# Mutating a minibinder against a universal stress protein

The target was a universal stress protein from Chloroflexota.

Target sequence: MSKYTIVVPVMGDETDEHAINLAKLMAQQNKGQVFVFHVIEVGRQLPLDADLTPDFNIGDAILNSVESQAKKSNLRVEAELLQAREAGLAIIQEAVDRDASLIVMSSEYKRAHGSFTLGYTVPYVLENAHCPVLLYRNEK

Starting binder: MDEAFERAREALQAEDRTHFSDKLLAVAVEIVERNAGNPRAALREFKAYLRTAQEPRVRYIEDEGDNAVLFRILQRIAEVLAE

Predicted starting complex, target first:
């Protein structure tokens, strides 16, 4: 019987806190494990494994911050960087690779001319996930 | 890098050669050799390799476009090594 597994893409902004808090609640309820990751997108004009040192440094700082917050909350997480052509696809593939039971995402919902937008990544994940998706939508 | 890598690298089309770094291309040559020049077996092994953290906790996720180019690369390497 596989362990309850939660995958959590993090963006490096304040919405990460919400995603991590929800992942903690779900992990506690199900004795689950949590994998956190940040996606570095690489354009097709570059090698898939291009040396993006500035992006690596930023991503590493994001993951260190999330790991520190999780530790203070007694949540053990595993954290990695994913380098990929598109964030939505990377999230879906990571969920498949981990046999995820749940994807937890957060998003800041911004009004533009009286309508809300989720960007491209969130709709892609919602349309393509093989497992439940929990989306924290925060309006500022 | 050895002579097999250099022969294979020079034989690739320009747009394919730049799709992955020389580091990954060298790994591709080794994987083709390990799989007796079978490009489908090499593809399975190479995709597993991408999922291994190679740098400080970085893994690579290929999409369908990457996958198609990688298969072309592996086929060409296999042809060159058989010459």
């Amino acid at each position: 019987m596989s362990k309850y597994t939660i995958v959590v893409p993090v963006m490096g902004d304040e919405t990460d806190e919400h995603a991590i808090n929800l992942a903690k609640l779900m992990a506690q309820q199900n004795k689950g494990q949590v994998f956190v990751f940040h996606v570095i997108e690489v354009g097709r004009q570059l090698p898939l494994d291009a040396d993006l040192t500035p992006d690596f440094n930023i991503g590493d700082a994001i993951l260190n911050s999330v790991e520190s917050q999780a530790k203070k909350s007694n949540l053990r997480v595993e954290a990695e960087l994913l380098q990929a052509r598109e964030a939505g696809l990377a999230i879906i593939q990571e969920a498949v690779d981990r046999d995820a039971s749940l994807i937890v995402m957060s998003s800041e919902y911004k009004r533009a001319h009286g309508s809300f937008t989720l960007g491209y990544t969130v709709p892609y994940v919602l349309e393509n996930a093989h497992c439940p998706v929990l989306l924290y939508r925060n309006e500022k | 890098m050895d002579e097999a890598f250099e022969r294979a690298r020079e034989a690739l089309q320009a747009e394919d050669r730049t799709h992955f770094s020389d580091k990954l291309l060298a790994v591709a040559v080794e994987i083709v050799e390990r799989n007796a020049g079978n490009p489908r077996a090499a593809l399975r092994e190479f995709k597993a390799y991408l999922r291994t953290a190679q740098e400080p906790r970085v893994r690579y996720i290929e999409d369908e476009g990457d996958n198609a180019v990688l298969f072309r690369i592996l086929q060409r390497i296999a042809e060159v090594l058989a010459e």

All structures and binding outcomes here were predicted by computer rather than measured.

## 1. A53→P

For A53→P, predicted binding was steady. The binder's loop alanine had grazed target E80, and proline nestled against it without evident benefit. The starting design remained the incumbent, the best so far and the parent of each new mutant.

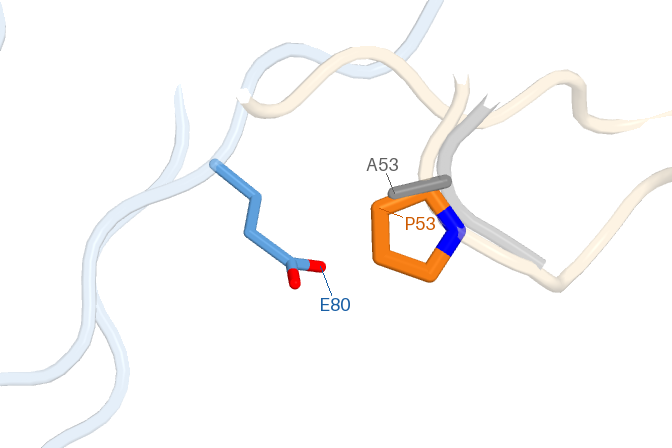
A53→P beside target E80, with the old side chain gray, the new one orange and the target blue. These views use one predicted model apiece and draw its polar contacts as dashes; a bond that most other predictions lack is treated as absent in the text.

## 2. Y60→S

Y60→S loosened the binder's modelled grip. Tyrosine had reached from the binder's strand to target L48, D49 and Q83, whereas serine met only L48. The small side chain probably left too much of this patch uncovered.

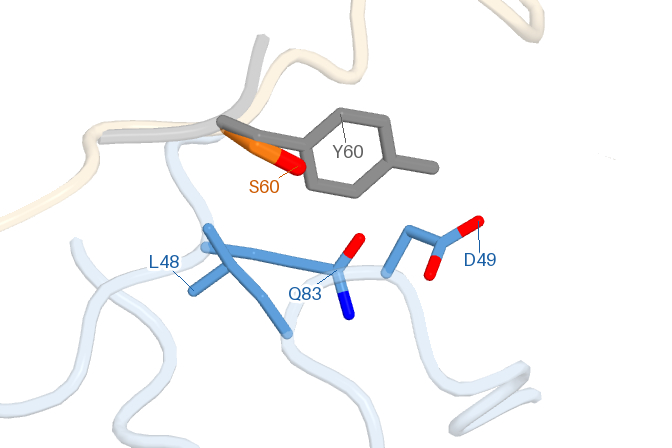
Y60→S with target L48, D49 and Q83.

## 3. V58→I

With V58→I, the complex was predicted to form about as readily. This strand position kept target L81 and traded F56 for Q83, while binder P56 picked up target F56. The extra methyl group seemed tolerated, but the incumbent stayed.

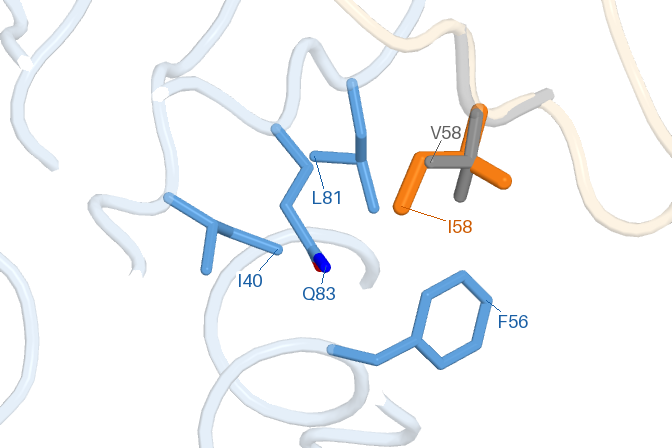
V58→I among target I40, F56, L81 and Q83.

## 4. H19→V

H19→V left computed binding level with the incumbent and was not kept. Valine gave up this helix residue's hydrogen bond to target R85 but preserved its backbone bond to target L48, suggesting that the histidine side chain was dispensable.

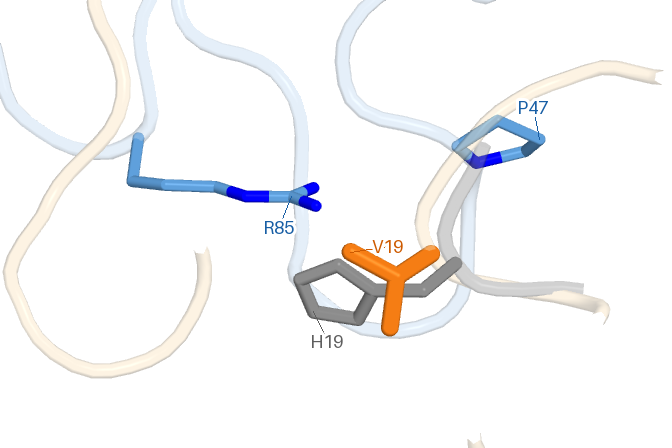
H19→V near target P47 and R85.

## 5. T18→N/L50→A

For T18→N/L50→A, predicted binding was lower. Asparagine skimmed target L46 and P47 as threonine had, and alanine lost leucine's faint contact with target L48. Such small interface changes explained little. Shrinking a helix leucine may have disturbed the binder's own packing, but neither mutation was tested alone.

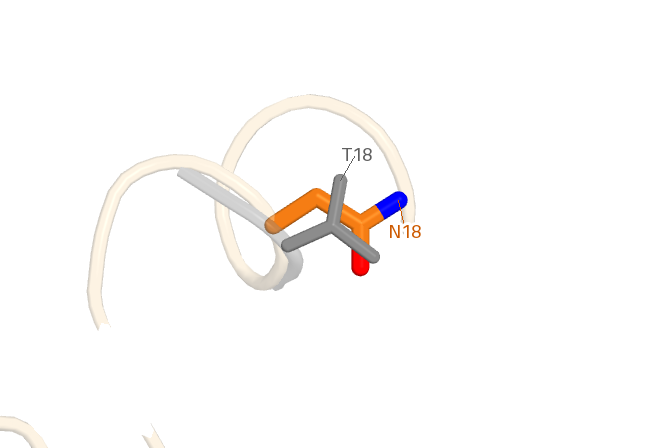
T18→N, with no target residue near enough to draw.

## 6. F20→Y

F20→Y weakened the binder's predicted hold. The loop's aromatic ring still lay against target L48, but neighbouring binder H19 lost its backbone hydrogen bond to that residue. Making room for the added hydroxyl may have nudged the backbone out of line.

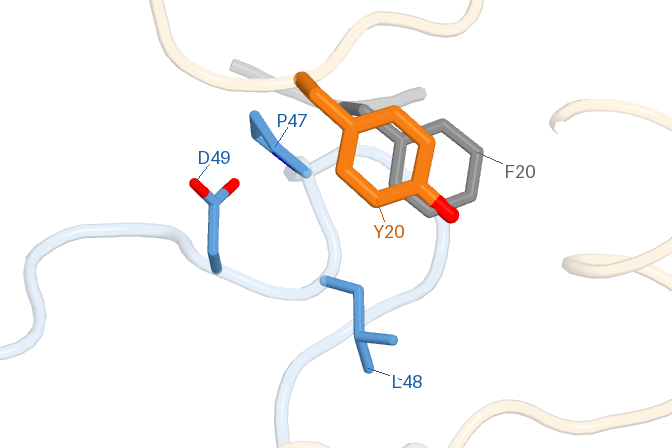
F20→Y with target P47, L48 and D49.

## 7. T52→S

After T52→S, the modelled complex formed about as readily. Neither residue made lasting contact with the target from this loop. Binder R51 settled against target Q93, but the mutant did not displace the incumbent.

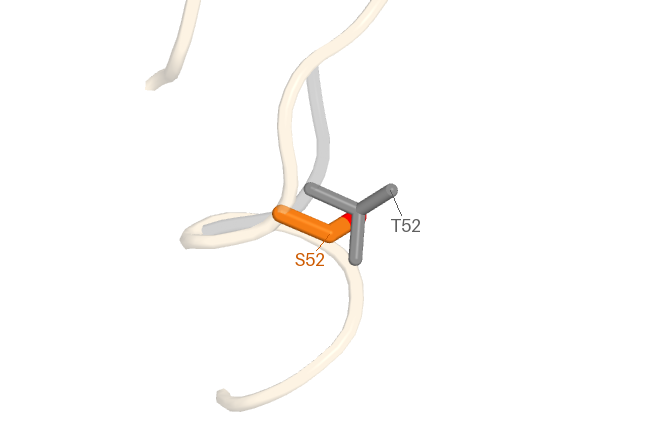
T52→S, with no target residue within drawing range.

## 8. Y60→E

With Y60→E, computed binding deteriorated relative to the incumbent. Like serine, glutamate retained only target L48. The pose also shifted, taking binder R57 off target L63 and N64 and breaking its salt bridge to D60. Both replacements pointed to a need for tyrosine's broad ring, and a negative charge near target D49 may have been unwelcome too.

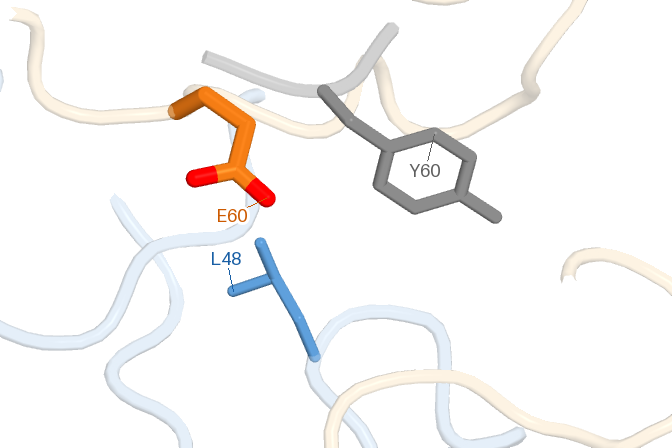
Y60→E beside target L48, with the old binder overlaid on the new pose.

## 9. T18→Y/H19→Q

For T18→Y/H19→Q, expected binding was lower. Tyrosine found no lasting partner, and glutamine merely brushed target P47. Target L48 lost its backbone bond to binder position 19 and its packing with binder F20. The harmless H19→V had preserved those contacts, so their loss plausibly mattered, whichever mutation caused it.

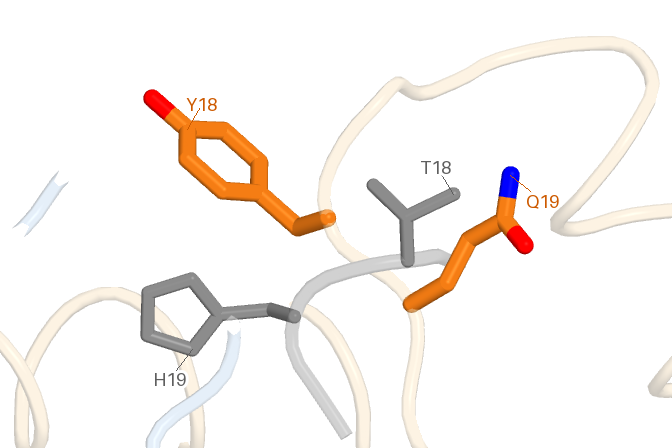
T18→Y/H19→Q, with the old binder overlaid on the new pose and no target residue near enough to draw.

## 10. F20→L/R57→F

F20→L/R57→F greatly loosened the predicted grip, and the binder could no longer be placed reliably. Binder F20 had rested on target L48. Binder R57 had formed salt bridges from its loop to target D60 and E67 and a hydrogen bond to N64. Phenylalanine could supply none of that side-chain chemistry, a likely cost, although the paired mutations left the blame unresolved.

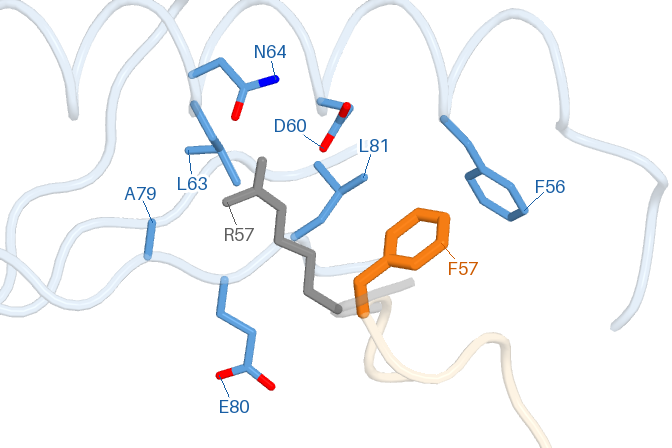
R57→F amid target residues including D60, L63, N64 and E80.

## 11. R59→L

Upon R59→L, the complex was predicted to form far less readily. Arginine had bridged to target E80 and E94, while its backbone paired with the target strand at L81 and Q83. Leucine touched target L82 and A90 but lost the salt bridges and the L81 bond. The pose moved, and binder R57 lost contacts too. The positive charge probably helped align the strands.

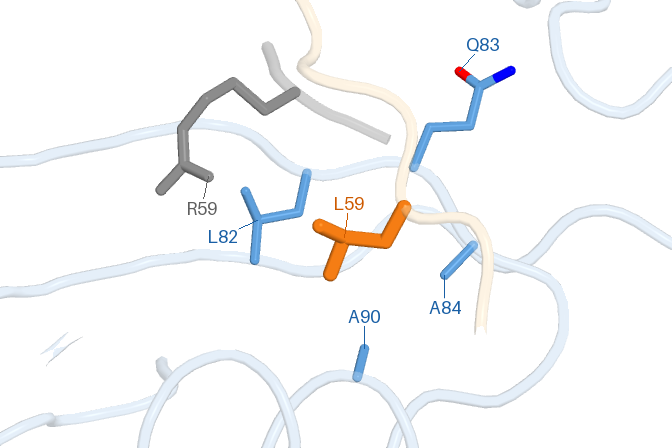
R59→L with target L82, Q83, A84 and A90, the old binder overlaid on the new pose.

## 12. R57→W

R57→W sent computed binding far below the incumbent's. Tryptophan only grazed target F56 and L81, forfeiting arginine's polar network with D60, N64 and E67 and its backbone bond to L81. This acidic face of a target helix apparently suited a flexible cation much better than a bulky ring.

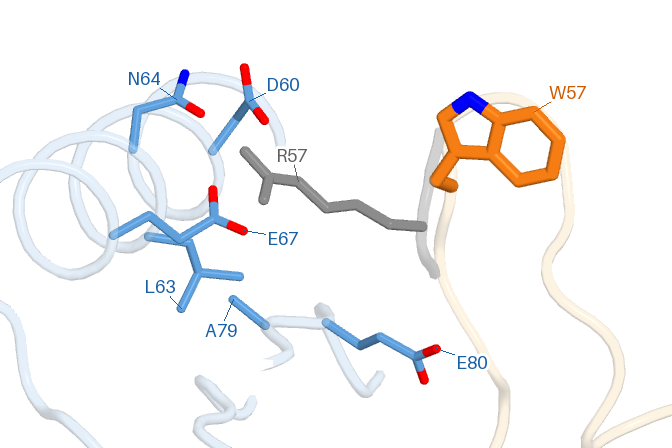
R57→W with target residues including D60, N64 and E67.

## 13. T18→F/D63→Y

For T18→F/D63→Y, predicted binding was much lower. Phenylalanine made only glancing contact with target R85. Tyrosine leaned on target L89 in place of the loop aspartate's salt bridge to R44. Binder D66 also let go of target R44 and R85, though binder E62 gained a bridge to R85. Disrupting this charged cluster was a plausible cause, but neither mutation was isolated.

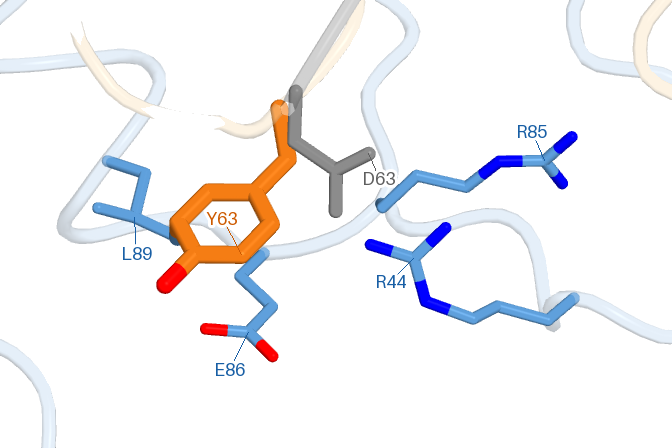
D63→Y among target R44, R85, E86 and L89.

## 14. L24→K

L24→K sharply weakened the modelled grip. From its helix, lysine kept contact with target D49 and even added a salt bridge. However, binder H19 and S21 lost their backbone hydrogen bonds to target L48 and D49, and binder F20 came off L48. The new charge pair apparently could not repay the damage around it.

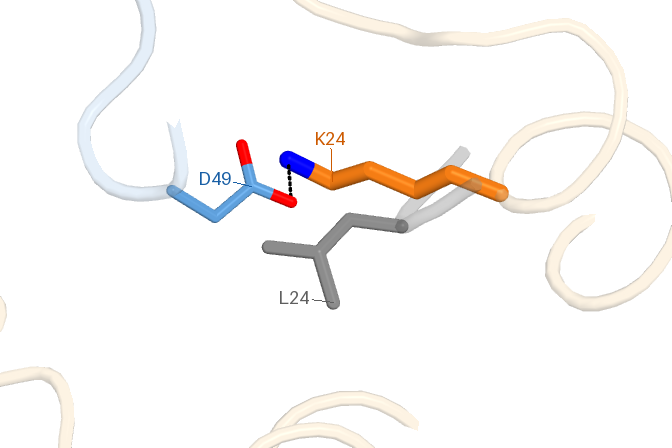
L24→K beside target D49.

## 15. I61→D

With I61→D, the modelled complex formed far less readily. Isoleucine had sat among target L82, A84, A90 and Q93, its strand backbone bonded to Q83. In a shifted pose, aspartate instead met target R44 and L89, and binder F20 and R57 lost contacts. The largely nonpolar pocket was probably a poor home for a charge.

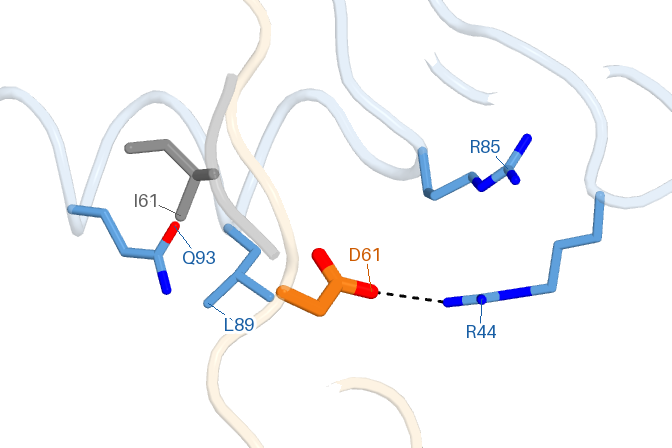
I61→D with target R44, R85, L89 and Q93, the old binder overlaid on the new pose.

## 16. L50→V

L50→V lowered computed binding relative to the incumbent. Only a faint touch on target L48 disappeared, hardly a full explanation. Valine is shorter and less suited to helices than leucine, so the cost may have arisen within the binder, as it may have in the mutant carrying L50→A.

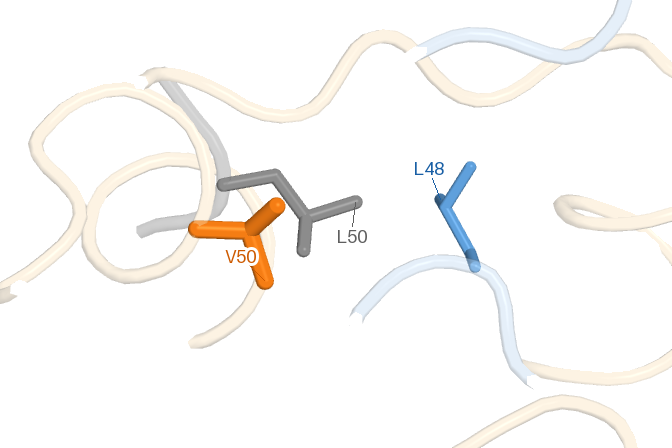
L50→V near target L48.

## 17. A53→P/G65→L

For A53→P/G65→L, predicted binding was higher, and this mutant became the incumbent. Proline only skimmed target E80, but leucine, on a binder helix, lay against target R44, which glycine had scarcely reached. Binder P56 also gained contact with target F56. Since A53→P alone had been neutral, leucine was the likelier contributor, perhaps by covering the arginine's nonpolar stem or steadying its own helix.

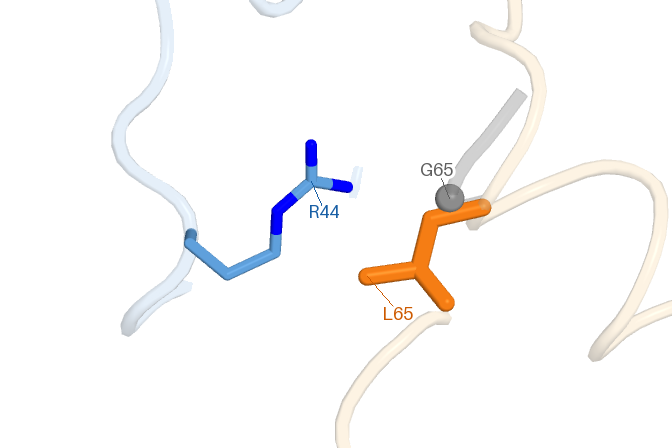
G65→L beside target R44.

## 18. P56→G

P56→G tightened the predicted grip further and joined A53→P/G65→L in the incumbent. Glycine surrendered proline's contact with target F56, while binder R57 regained packing against target E80. A more flexible loop may have let that arginine settle better.

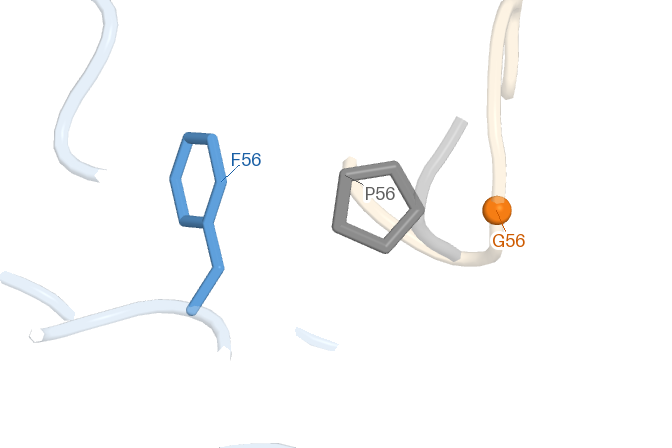
P56→G near target F56.

## 19. T18→I/R59→K

After T18→I/R59→K, the complex was expected to form less readily, and the incumbent stood. Lysine preserved the salt bridges to target E80 and E94 and the strand pairing, but neither it nor binder R57 packed against E80. Isoleucine had no lasting contact, and target L48 lost its backbone bond to binder H19 and its packing with binder F20. Either mutation could have been responsible.

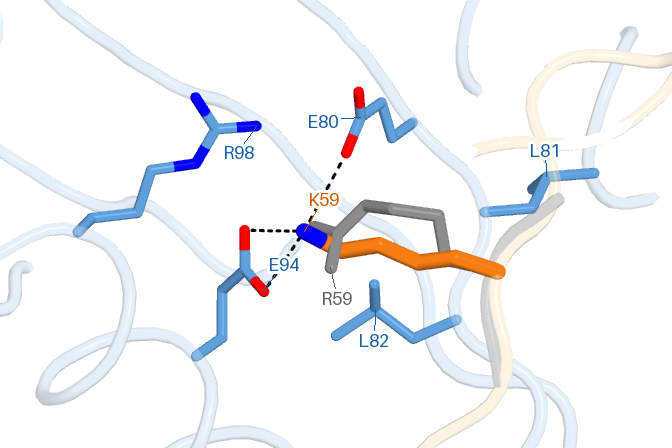
R59→K with target E80, L81, L82, E94 and R98.

## What the predictions favor

The best design overall carried A53→P/P56→G/G65→L. It was predicted to bind better than the start, with a confidently modelled interface.

Final binder: MDEAFERAREALQAEDRTHFSDKLLAVAVEIVERNAGNPRAALREFKAYLRTPQEGRVRYIEDELDNAVLFRILQRIAEVLAE

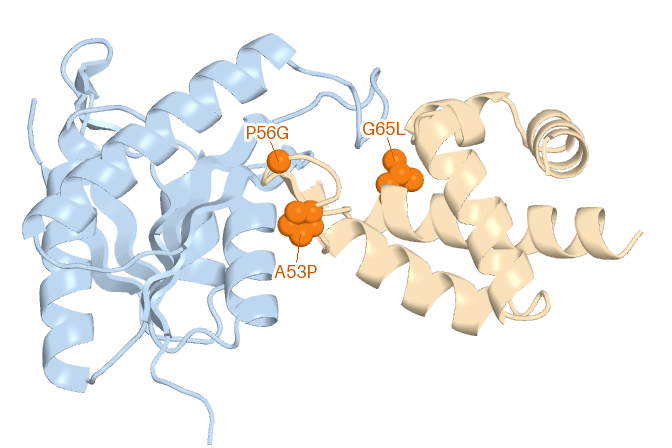
The final complex, with the target pale blue, the binder pale orange and the mutated side chains as orange spheres.

The predictions favored a binder strand paired with target L81 and Q83 and supported by well-matched side chains. On the binder, R57 and R59 supplied long cations for the target's acidic patches, Y60 a broad ring, and I61 a nonpolar plug. Binder position 58 accepted valine or isoleucine.

At one flank, the models preferred acidic binder D63 and D66 facing target R44 and R85, with leucine at binder position 65. At the other, they preferred binder F20, S21, L24 and the backbone of position 19 fitted around target L48 and D49. Glycine at binder position 56 and leucine at 50 were favored despite little direct contact.

The changes to avoid, by these predictions, were swapping the binder's R57 or R59 for hydrophobic residues, removing the ring at 60, adding a hydroxyl at 20, and putting charge at 24 or 61, even where it offered a new salt bridge.